Biochemist: The target is 3-dehydroquinate dehydratase, with this sequence: MAHLLLLHGPNLNLLGTREPEVYGRTTLAQIDAALVDRAQAAGHVLHCLQSNAEHVLVERIHAAREDGTAYILINPAAFTHTSVALRDALLGVGLPFVEIHLSNPHAREPFRHHSYLSDKADGVICGFGADSYRLALEAVIARLERDA

The starting binder is: RRLAERTGEIDLKAVRIHLRLAVEEYPDDDEQALAEIDSHIALAARQLPSFFSPEEAERQVERLREYARELMAAR

Structural biologist: Every structure and binding verdict here is a prediction from modeling, with nothing measured.

Biochemist: The first candidate is A to Y at position 14, in the binder's first helix, where alanine rests against target H47. What's the likely effect?

Structural biologist: Likely a large loss in binding, with no reliable placement on the target. The ring may be hard to accommodate in this particular design, but the contacts don't establish why.

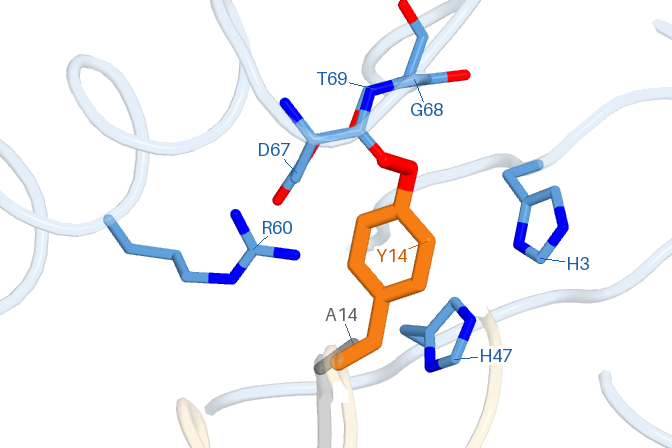
A to Y at position 14 near target H3, H47, R60 and D67, with the old side chain gray, the new one orange and target residues blue. Dashes in these pictures mark polar contacts in a single prediction; the text follows the consensus of the predictions, so the two can differ.

Biochemist: In the second helix, L43 nestles among target D32, A33, V36 and C48. How does L to V at position 43 stack up against the working design?

Structural biologist: Far behind in predicted binding. Valine only grazes target V36, and contacts shift elsewhere too. It is probably too short to fill this largely nonpolar patch.

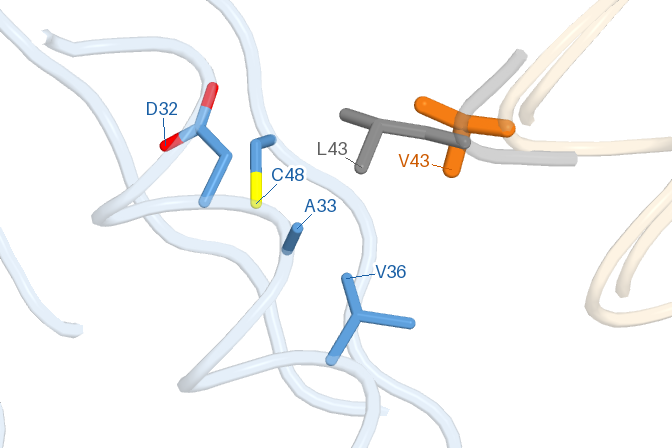
L to V at position 43, with target D32, A33, V36 and C48.

Biochemist: Next are A to G at position 14, H to Y at 18 and R to L at 46. A14 touches target H47. H18 lies against target H47, C48, L49 and R60, hydrogen bonding to R60 and the C48 backbone. R46 touches target A33 and forms a salt bridge with D37. Do these mutations damage the interface?

Structural biologist: Yes, binding likely suffers badly, and no dependable complex emerges. Glycine can destabilize a helix, tyrosine may not reproduce histidine's bonds, and leucine cannot form a salt bridge. Any could be responsible.

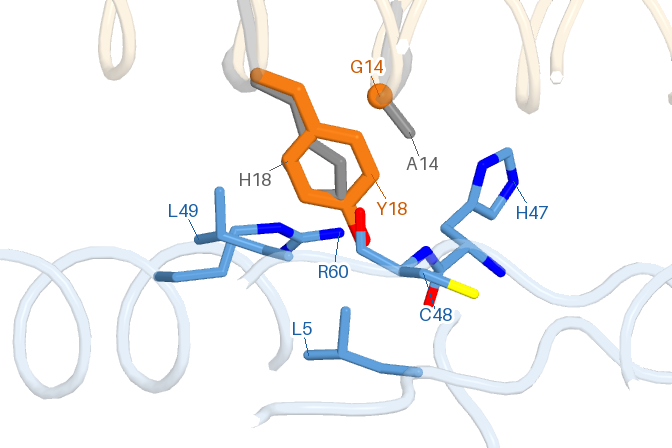
H to Y at 18 and A to G at 14, overlaid on the earlier pose near target H47, C48, L49 and R60.

Biochemist: Would you keep or drop R to K at position 46, the arginine meeting target A33 and D37?

Structural biologist: Drop it; predicted binding suffers. Lysine keeps the salt bridge, and its backbone bonds to target Q40, but it leaves A33, while binder L43 loses target C48. Arginine's shape seems to matter alongside its charge.

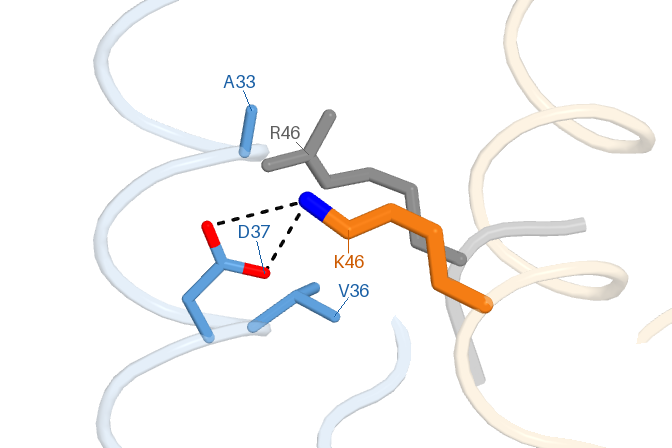
R to K at position 46, with target A33, V36 and D37.

Biochemist: What should we expect from H to F at position 40, where the second helix touches target L49?

Structural biologist: Likely a loss in binding. Phenylalanine still meets L49, but binder L43 loses target C48. The slightly larger ring may disturb the neighboring packing.

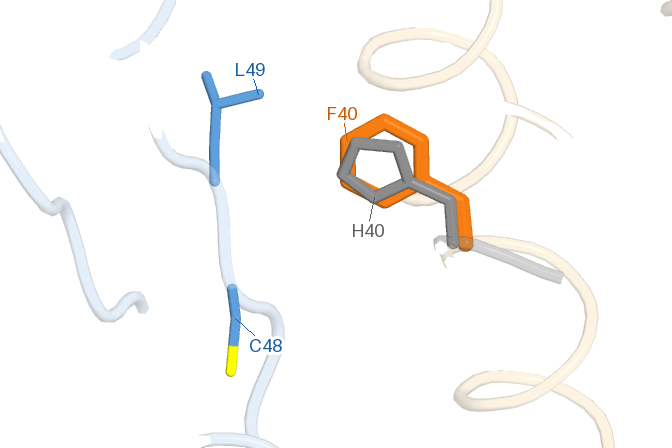
H to F at position 40, with target C48 and L49.

Biochemist: Binder Q47 touches target V36 and hydrogen bonds to the L46 backbone. How does Q to K at position 47 compare?

Structural biologist: Its predicted binding falls far behind, with no trustworthy pose. A long, charged side chain may be poorly suited to the space between a valine and a target strand.

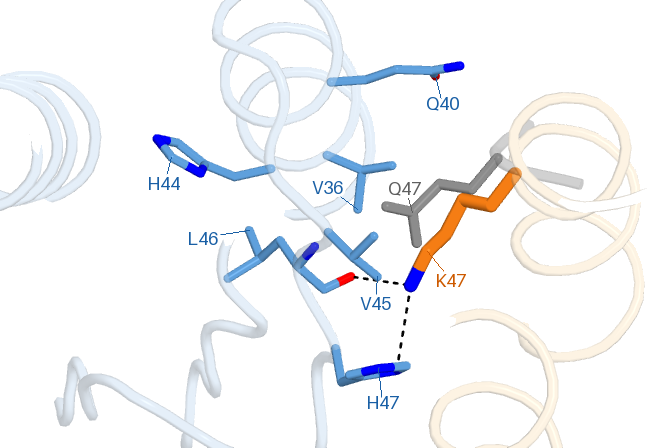
Q to K at position 47, with target V36, V45 and L46.

Biochemist: Now E to M at position 25 with Q to V at 47. E25, in the first helix, hydrogen bonds to target S51 and the N52 backbone, while Q47 meets target V36 and L46. Is the interface harmed?

Structural biologist: Yes, binding likely suffers severely, and the binder's placement is uncertain. Neither replacement can make those side-chain hydrogen bonds, though this pairing can't show which mutation matters.

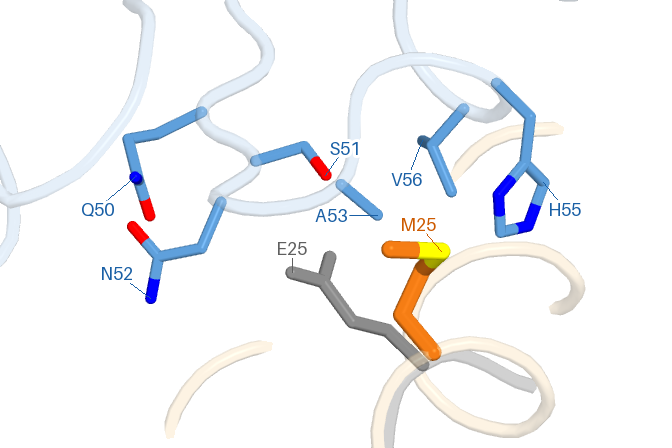
E to M at position 25, overlaid on the earlier pose near target S51, N52 and V56.

Biochemist: D11, in the first helix, touches and hydrogen bonds to target H47. Keep or drop D to T at position 11?

Structural biologist: Keep it; predicted binding improves greatly, making this the working design. Threonine still touches H47 without the hydrogen bond, and binder F51 loses target M1. The contacts don't explain the gain, but a neutral side chain may be cheaper to bury than aspartate.

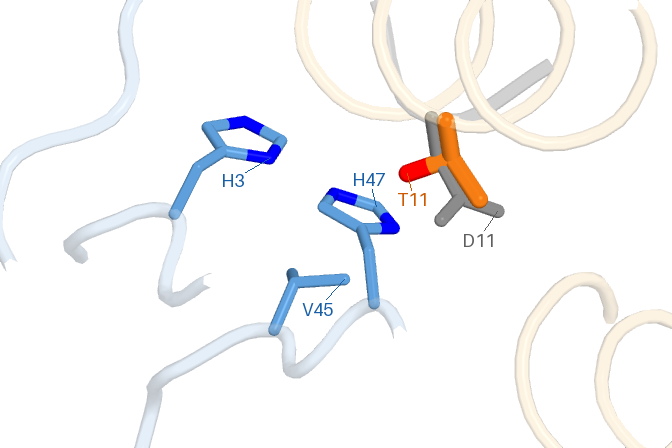
D to T at position 11, with target H3, V45 and H47.

Biochemist: What's the likely effect of I to R at position 10 with E to K at 24? Both are in the first helix, where I10 touches target H3 and E24 has no lasting partner.

Structural biologist: Likely a gain in binding, so both carry forward. R10 retains H3 and bonds to the backbone of target D67 and G68, while K24 forms a salt bridge with target E59. Positive charges plausibly suit these acidic surroundings, though neither earns the credit alone.

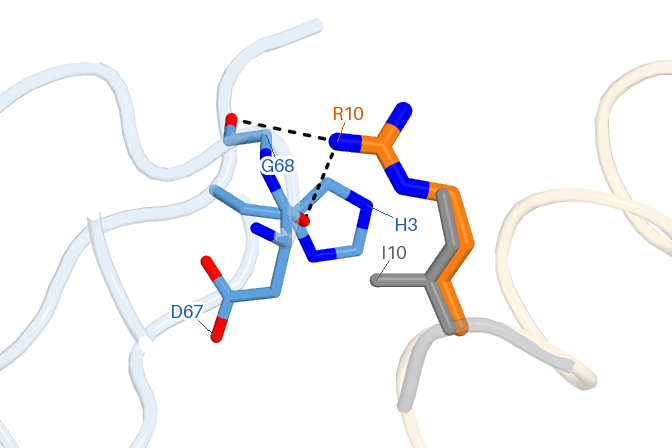
I to R at position 10, with target H3, D67 and G68.

Biochemist: How does T to D at position 7 with H to D at 18 stack up? T7 touches target M1, and H18 spans target H47 through L49 and R60.

Structural biologist: Roughly level in predicted binding, so the working design stays. D7 keeps M1 and bonds to target H3. D18 gives up H47 and C48 but keeps L49 and forms a salt bridge with R60. The new polar contacts may offset the losses.

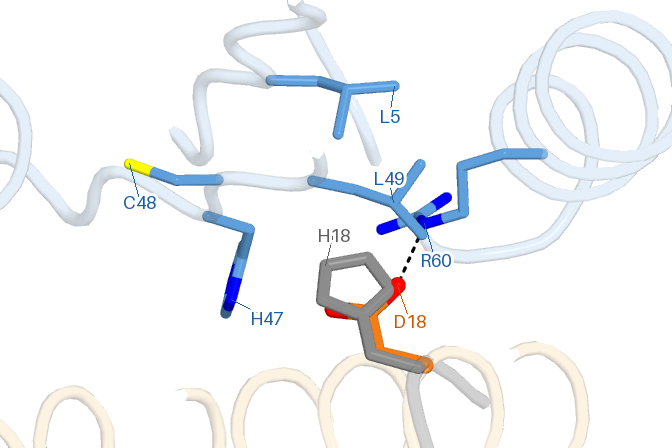
H to D at position 18, with target H47, C48, L49 and R60.

Biochemist: Take A to H at position 14, S to H at 39 and F to Y at 51. A14 touches target H47. In the second helix, S39 has no regular partner and F51 touches target V45. Do these damage the interface?

Structural biologist: No, they likely benefit binding, and all join the working design. H14 touches target H47 and D67, bonding to R60 and the D67 backbone. H39 reaches target A29 and bonds to D32. Y51 keeps V45 and bonds to target Q40. Rings that combine packing with hydrogen bonding seem to suit these sites, but their contributions can't be separated.

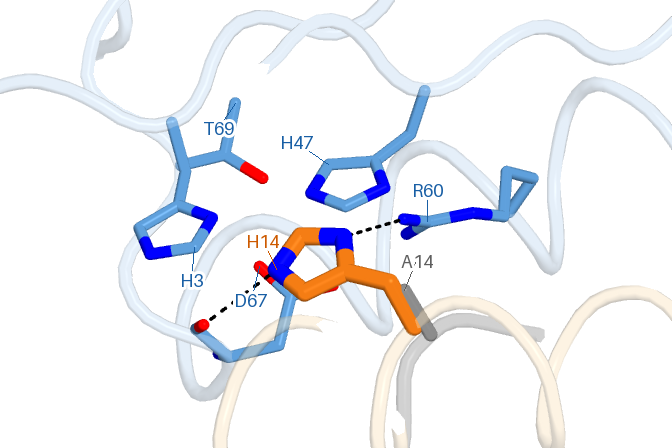
A to H at position 14, with target H47, R60 and D67.

Biochemist: Would you keep L to V at position 21, Q to V at 47 and S to K at 50? L21 touches target V56 and R60, Q47 meets target V36 and L46, and S50 bonds to target Q40.

Structural biologist: Either way; predicted binding hardly shifts, so they aren't carried forward. V21 touches target L49 and V56, V47 meets target V45, and K50 bonds to the Q40 backbone. Binder K24 loses its salt bridge. The gains and losses may balance, and Q47's hydrogen bond appears dispensable here.

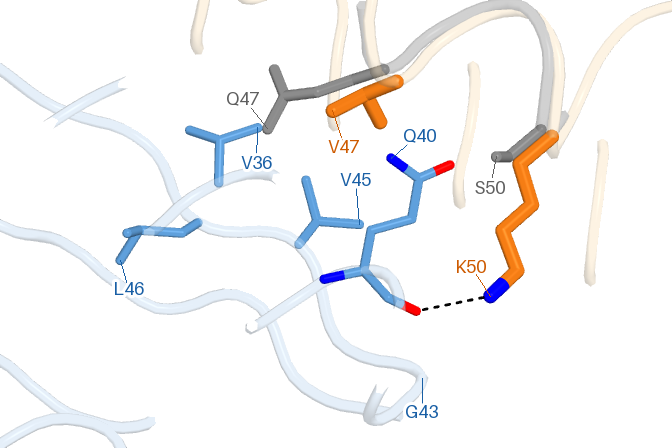
Q to V at 47 and S to K at 50, with target V36, Q40, V45 and L46.

Biochemist: What's likely from H to Q at position 14, E to L at 25 and L to W at 43? H14 bonds to target R60 and D67, E25 bonds to target S51 and N52, and L43 fills the patch around target V36.

Structural biologist: Likely a large loss in binding. Q14 touches target H47 and D67 without hydrogen bonds, L25 just brushes S51, and W43 leaves the patch for H47. Binder H18 also loses target C48. Lost bonds and an oversized ring could both contribute.

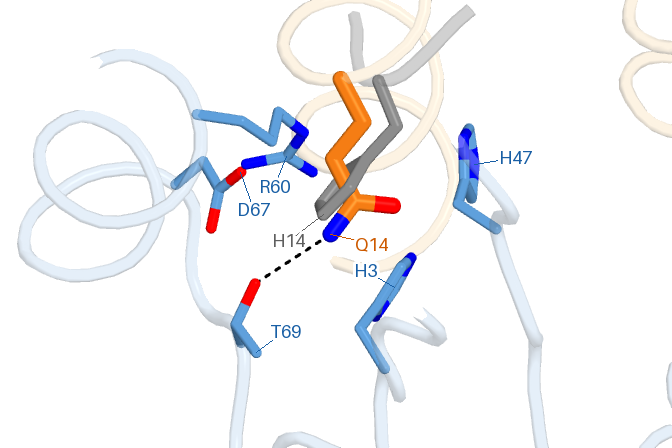
H to Q at position 14, with target H47, R60 and D67.

Biochemist: How about K to R at position 13, L to R at 43 and Q to D at 47? K13 touches target D67, while L43 and Q47 flank target V36.

Structural biologist: Far behind in predicted binding, with no convincing complex. Placing charges against the nonpolar patch is the probable cost, though no mutation is isolated.

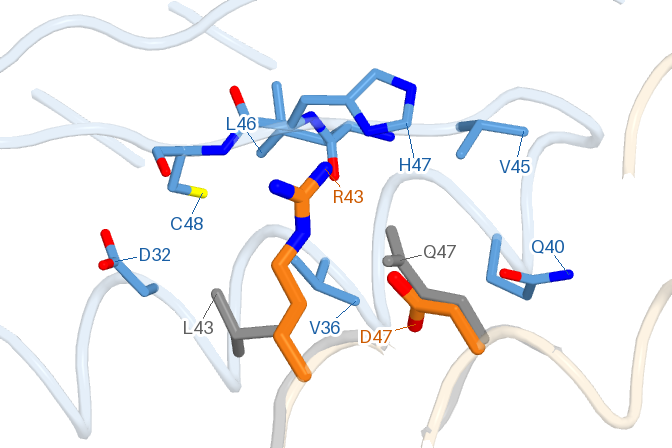
L to R at 43 and Q to D at 47, overlaid on the earlier pose near target D32, V36, L46 and C48.

Biochemist: Does H to Y at position 14 with Q to V at 47 hurt the interface? H14 sits among target H47, R60 and D67, and Q47 meets target V36 and L46.

Structural biologist: No, binding likely holds, and the working design stays. Y14 touches target H3, H47, R60 and D67, bonding to D67 and T69, while V47 makes only glancing contacts. Tyrosine fared badly at 14 in the starting design, so its fit apparently depends on the surrounding residues.

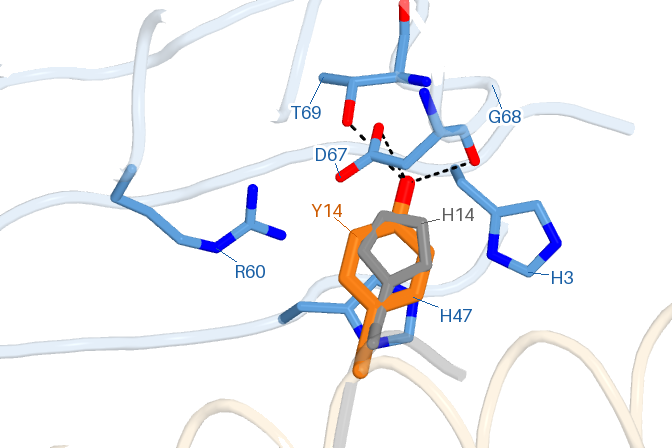
H to Y at position 14, with target H3, H47, R60, D67 and T69.

Biochemist: Keep or drop R to N at position 10 with R to K at 46? R10 touches target H3 and G68, and R46 meets target A33 and D37.

Structural biologist: Drop it; predicted binding weakens. N10 retains only H3. K46 keeps both partners, but binder Y51 loses target Q40. Shorter reach at 10 may matter, and lysine at 46 was already unfavorable alone.

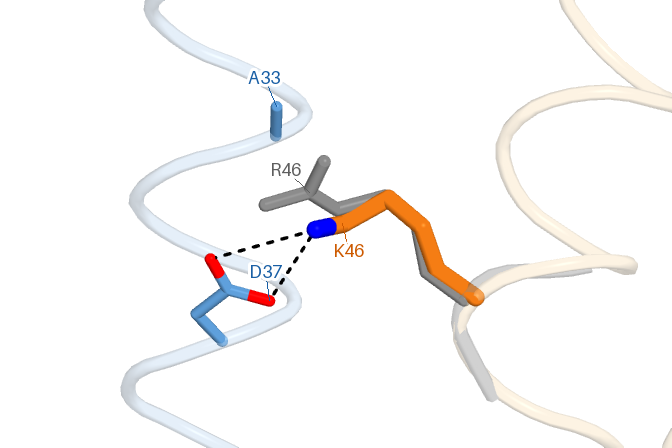
R to K at position 46, with target A33 and D37.

Biochemist: What's the likely effect of L to F at position 43 with R to K at 46? L43 meets target D32, A33, V36 and C48, beside R46's salt bridge to target D37.

Structural biologist: Likely a large loss in binding, with no reliable pose. Lysine alone cost less in the starting design, which suggests that the rigid ring fits poorly in leucine's place.

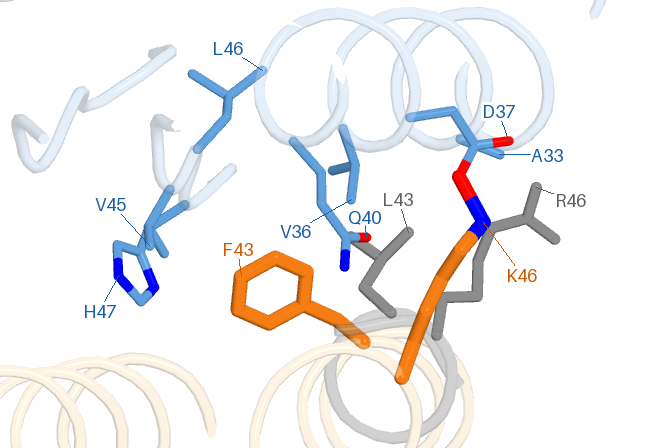
L to F at 43 and R to K at 46, with target A33, V36 and D37.

Biochemist: How does H to R at position 14 with I to Y at 17 compare? H14 bonds to target R60 and the D67 backbone, and I17 leans on that same R60.

Structural biologist: Far behind in predicted binding, and its placement is unresolved. The new arginine might repel R60, or tyrosine might crowd it.

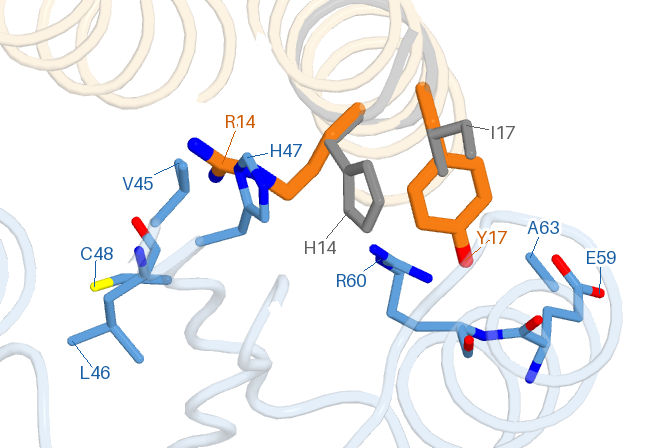
H to R at 14 and I to Y at 17, overlaid on the earlier pose near target H47, R60 and A63.

Biochemist: Do T to N at position 11, H to R at 18 and E to F at 25 damage the interface? T11 touches target H47, H18 bonds to target C48 and R60, and E25 bonds to target S51 and N52.

Structural biologist: Yes, binding likely suffers heavily, with no credible complex. Arginine could repel R60, and phenylalanine cannot replace glutamate's hydrogen bonds, but the blame can't be assigned.

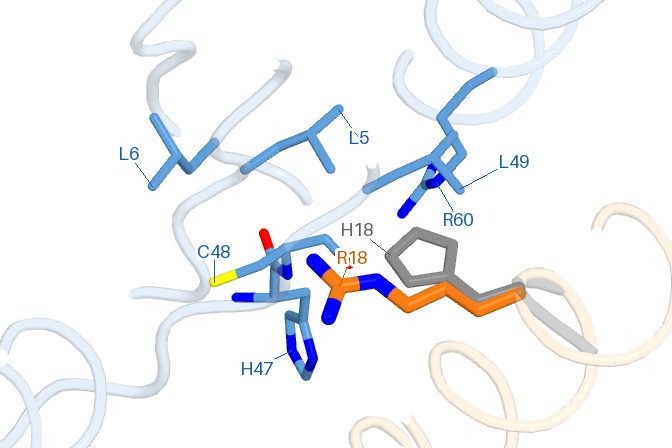
H to R at position 18, overlaid on the earlier pose near target H47, C48, L49 and R60.

Biochemist: Which design comes out best overall?

Structural biologist: The one carrying R10, T11, H14, K24, H39 and Y51. Its modeled interface is confident, and its predicted binding is far better than the starting design's. Its sequence is: RRLAERTGERTLKHVRIHLRLAVKEYPDDDEQALAEIDHHIALAARQLPSYFSPEEAERQVERLREYARELMAAR

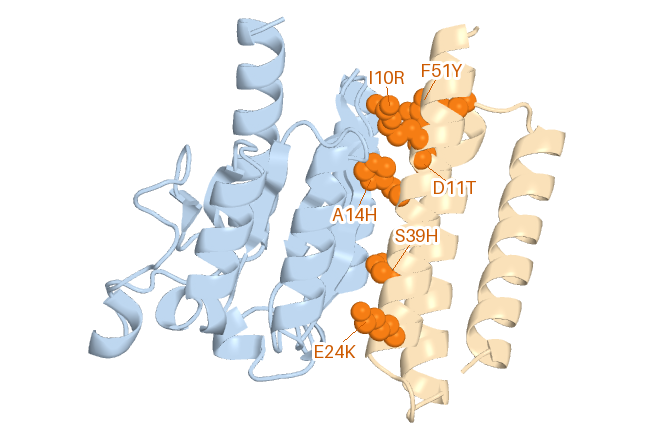
The final complex, with the target pale blue, the binder pale orange and side chains that differ from the start as orange spheres.

Biochemist: So what does this target want from a binder?

Structural biologist: The predictions favor two helices covering the target strand around H47 to L49 and the helices beside it. On the binder's first helix, they favor threonine over aspartate at 11, the clearest single gain. Histidines at 14 and 18 combine packing with bonds to target R60, although tyrosine at 14 and aspartate at 18 are each tolerated in combination. Glutamate at 25 supplies hydrogen bonds to target S51 and N52, and positive residues at 10 and 24 help as a pair, near target D67 and E59.

On the second helix, they favor leucine at 43 against target V36 and C48, arginine over lysine at 46 facing target D37, and histidine over phenylalanine at 40. Position 47 seems to want a neutral side chain, glutamine or valine. H39 and Y51 add polar rings beside target D32 and Q40, though their benefit appears only together with H14.

The predictions argue against shrinking, enlarging or charging position 43, charging 47, making 25 nonpolar, or putting arginine at 14 or 18 beside target R60. Of those warnings, only valine at 43 and lysine at 47 rest on single mutations, so the others are less certain.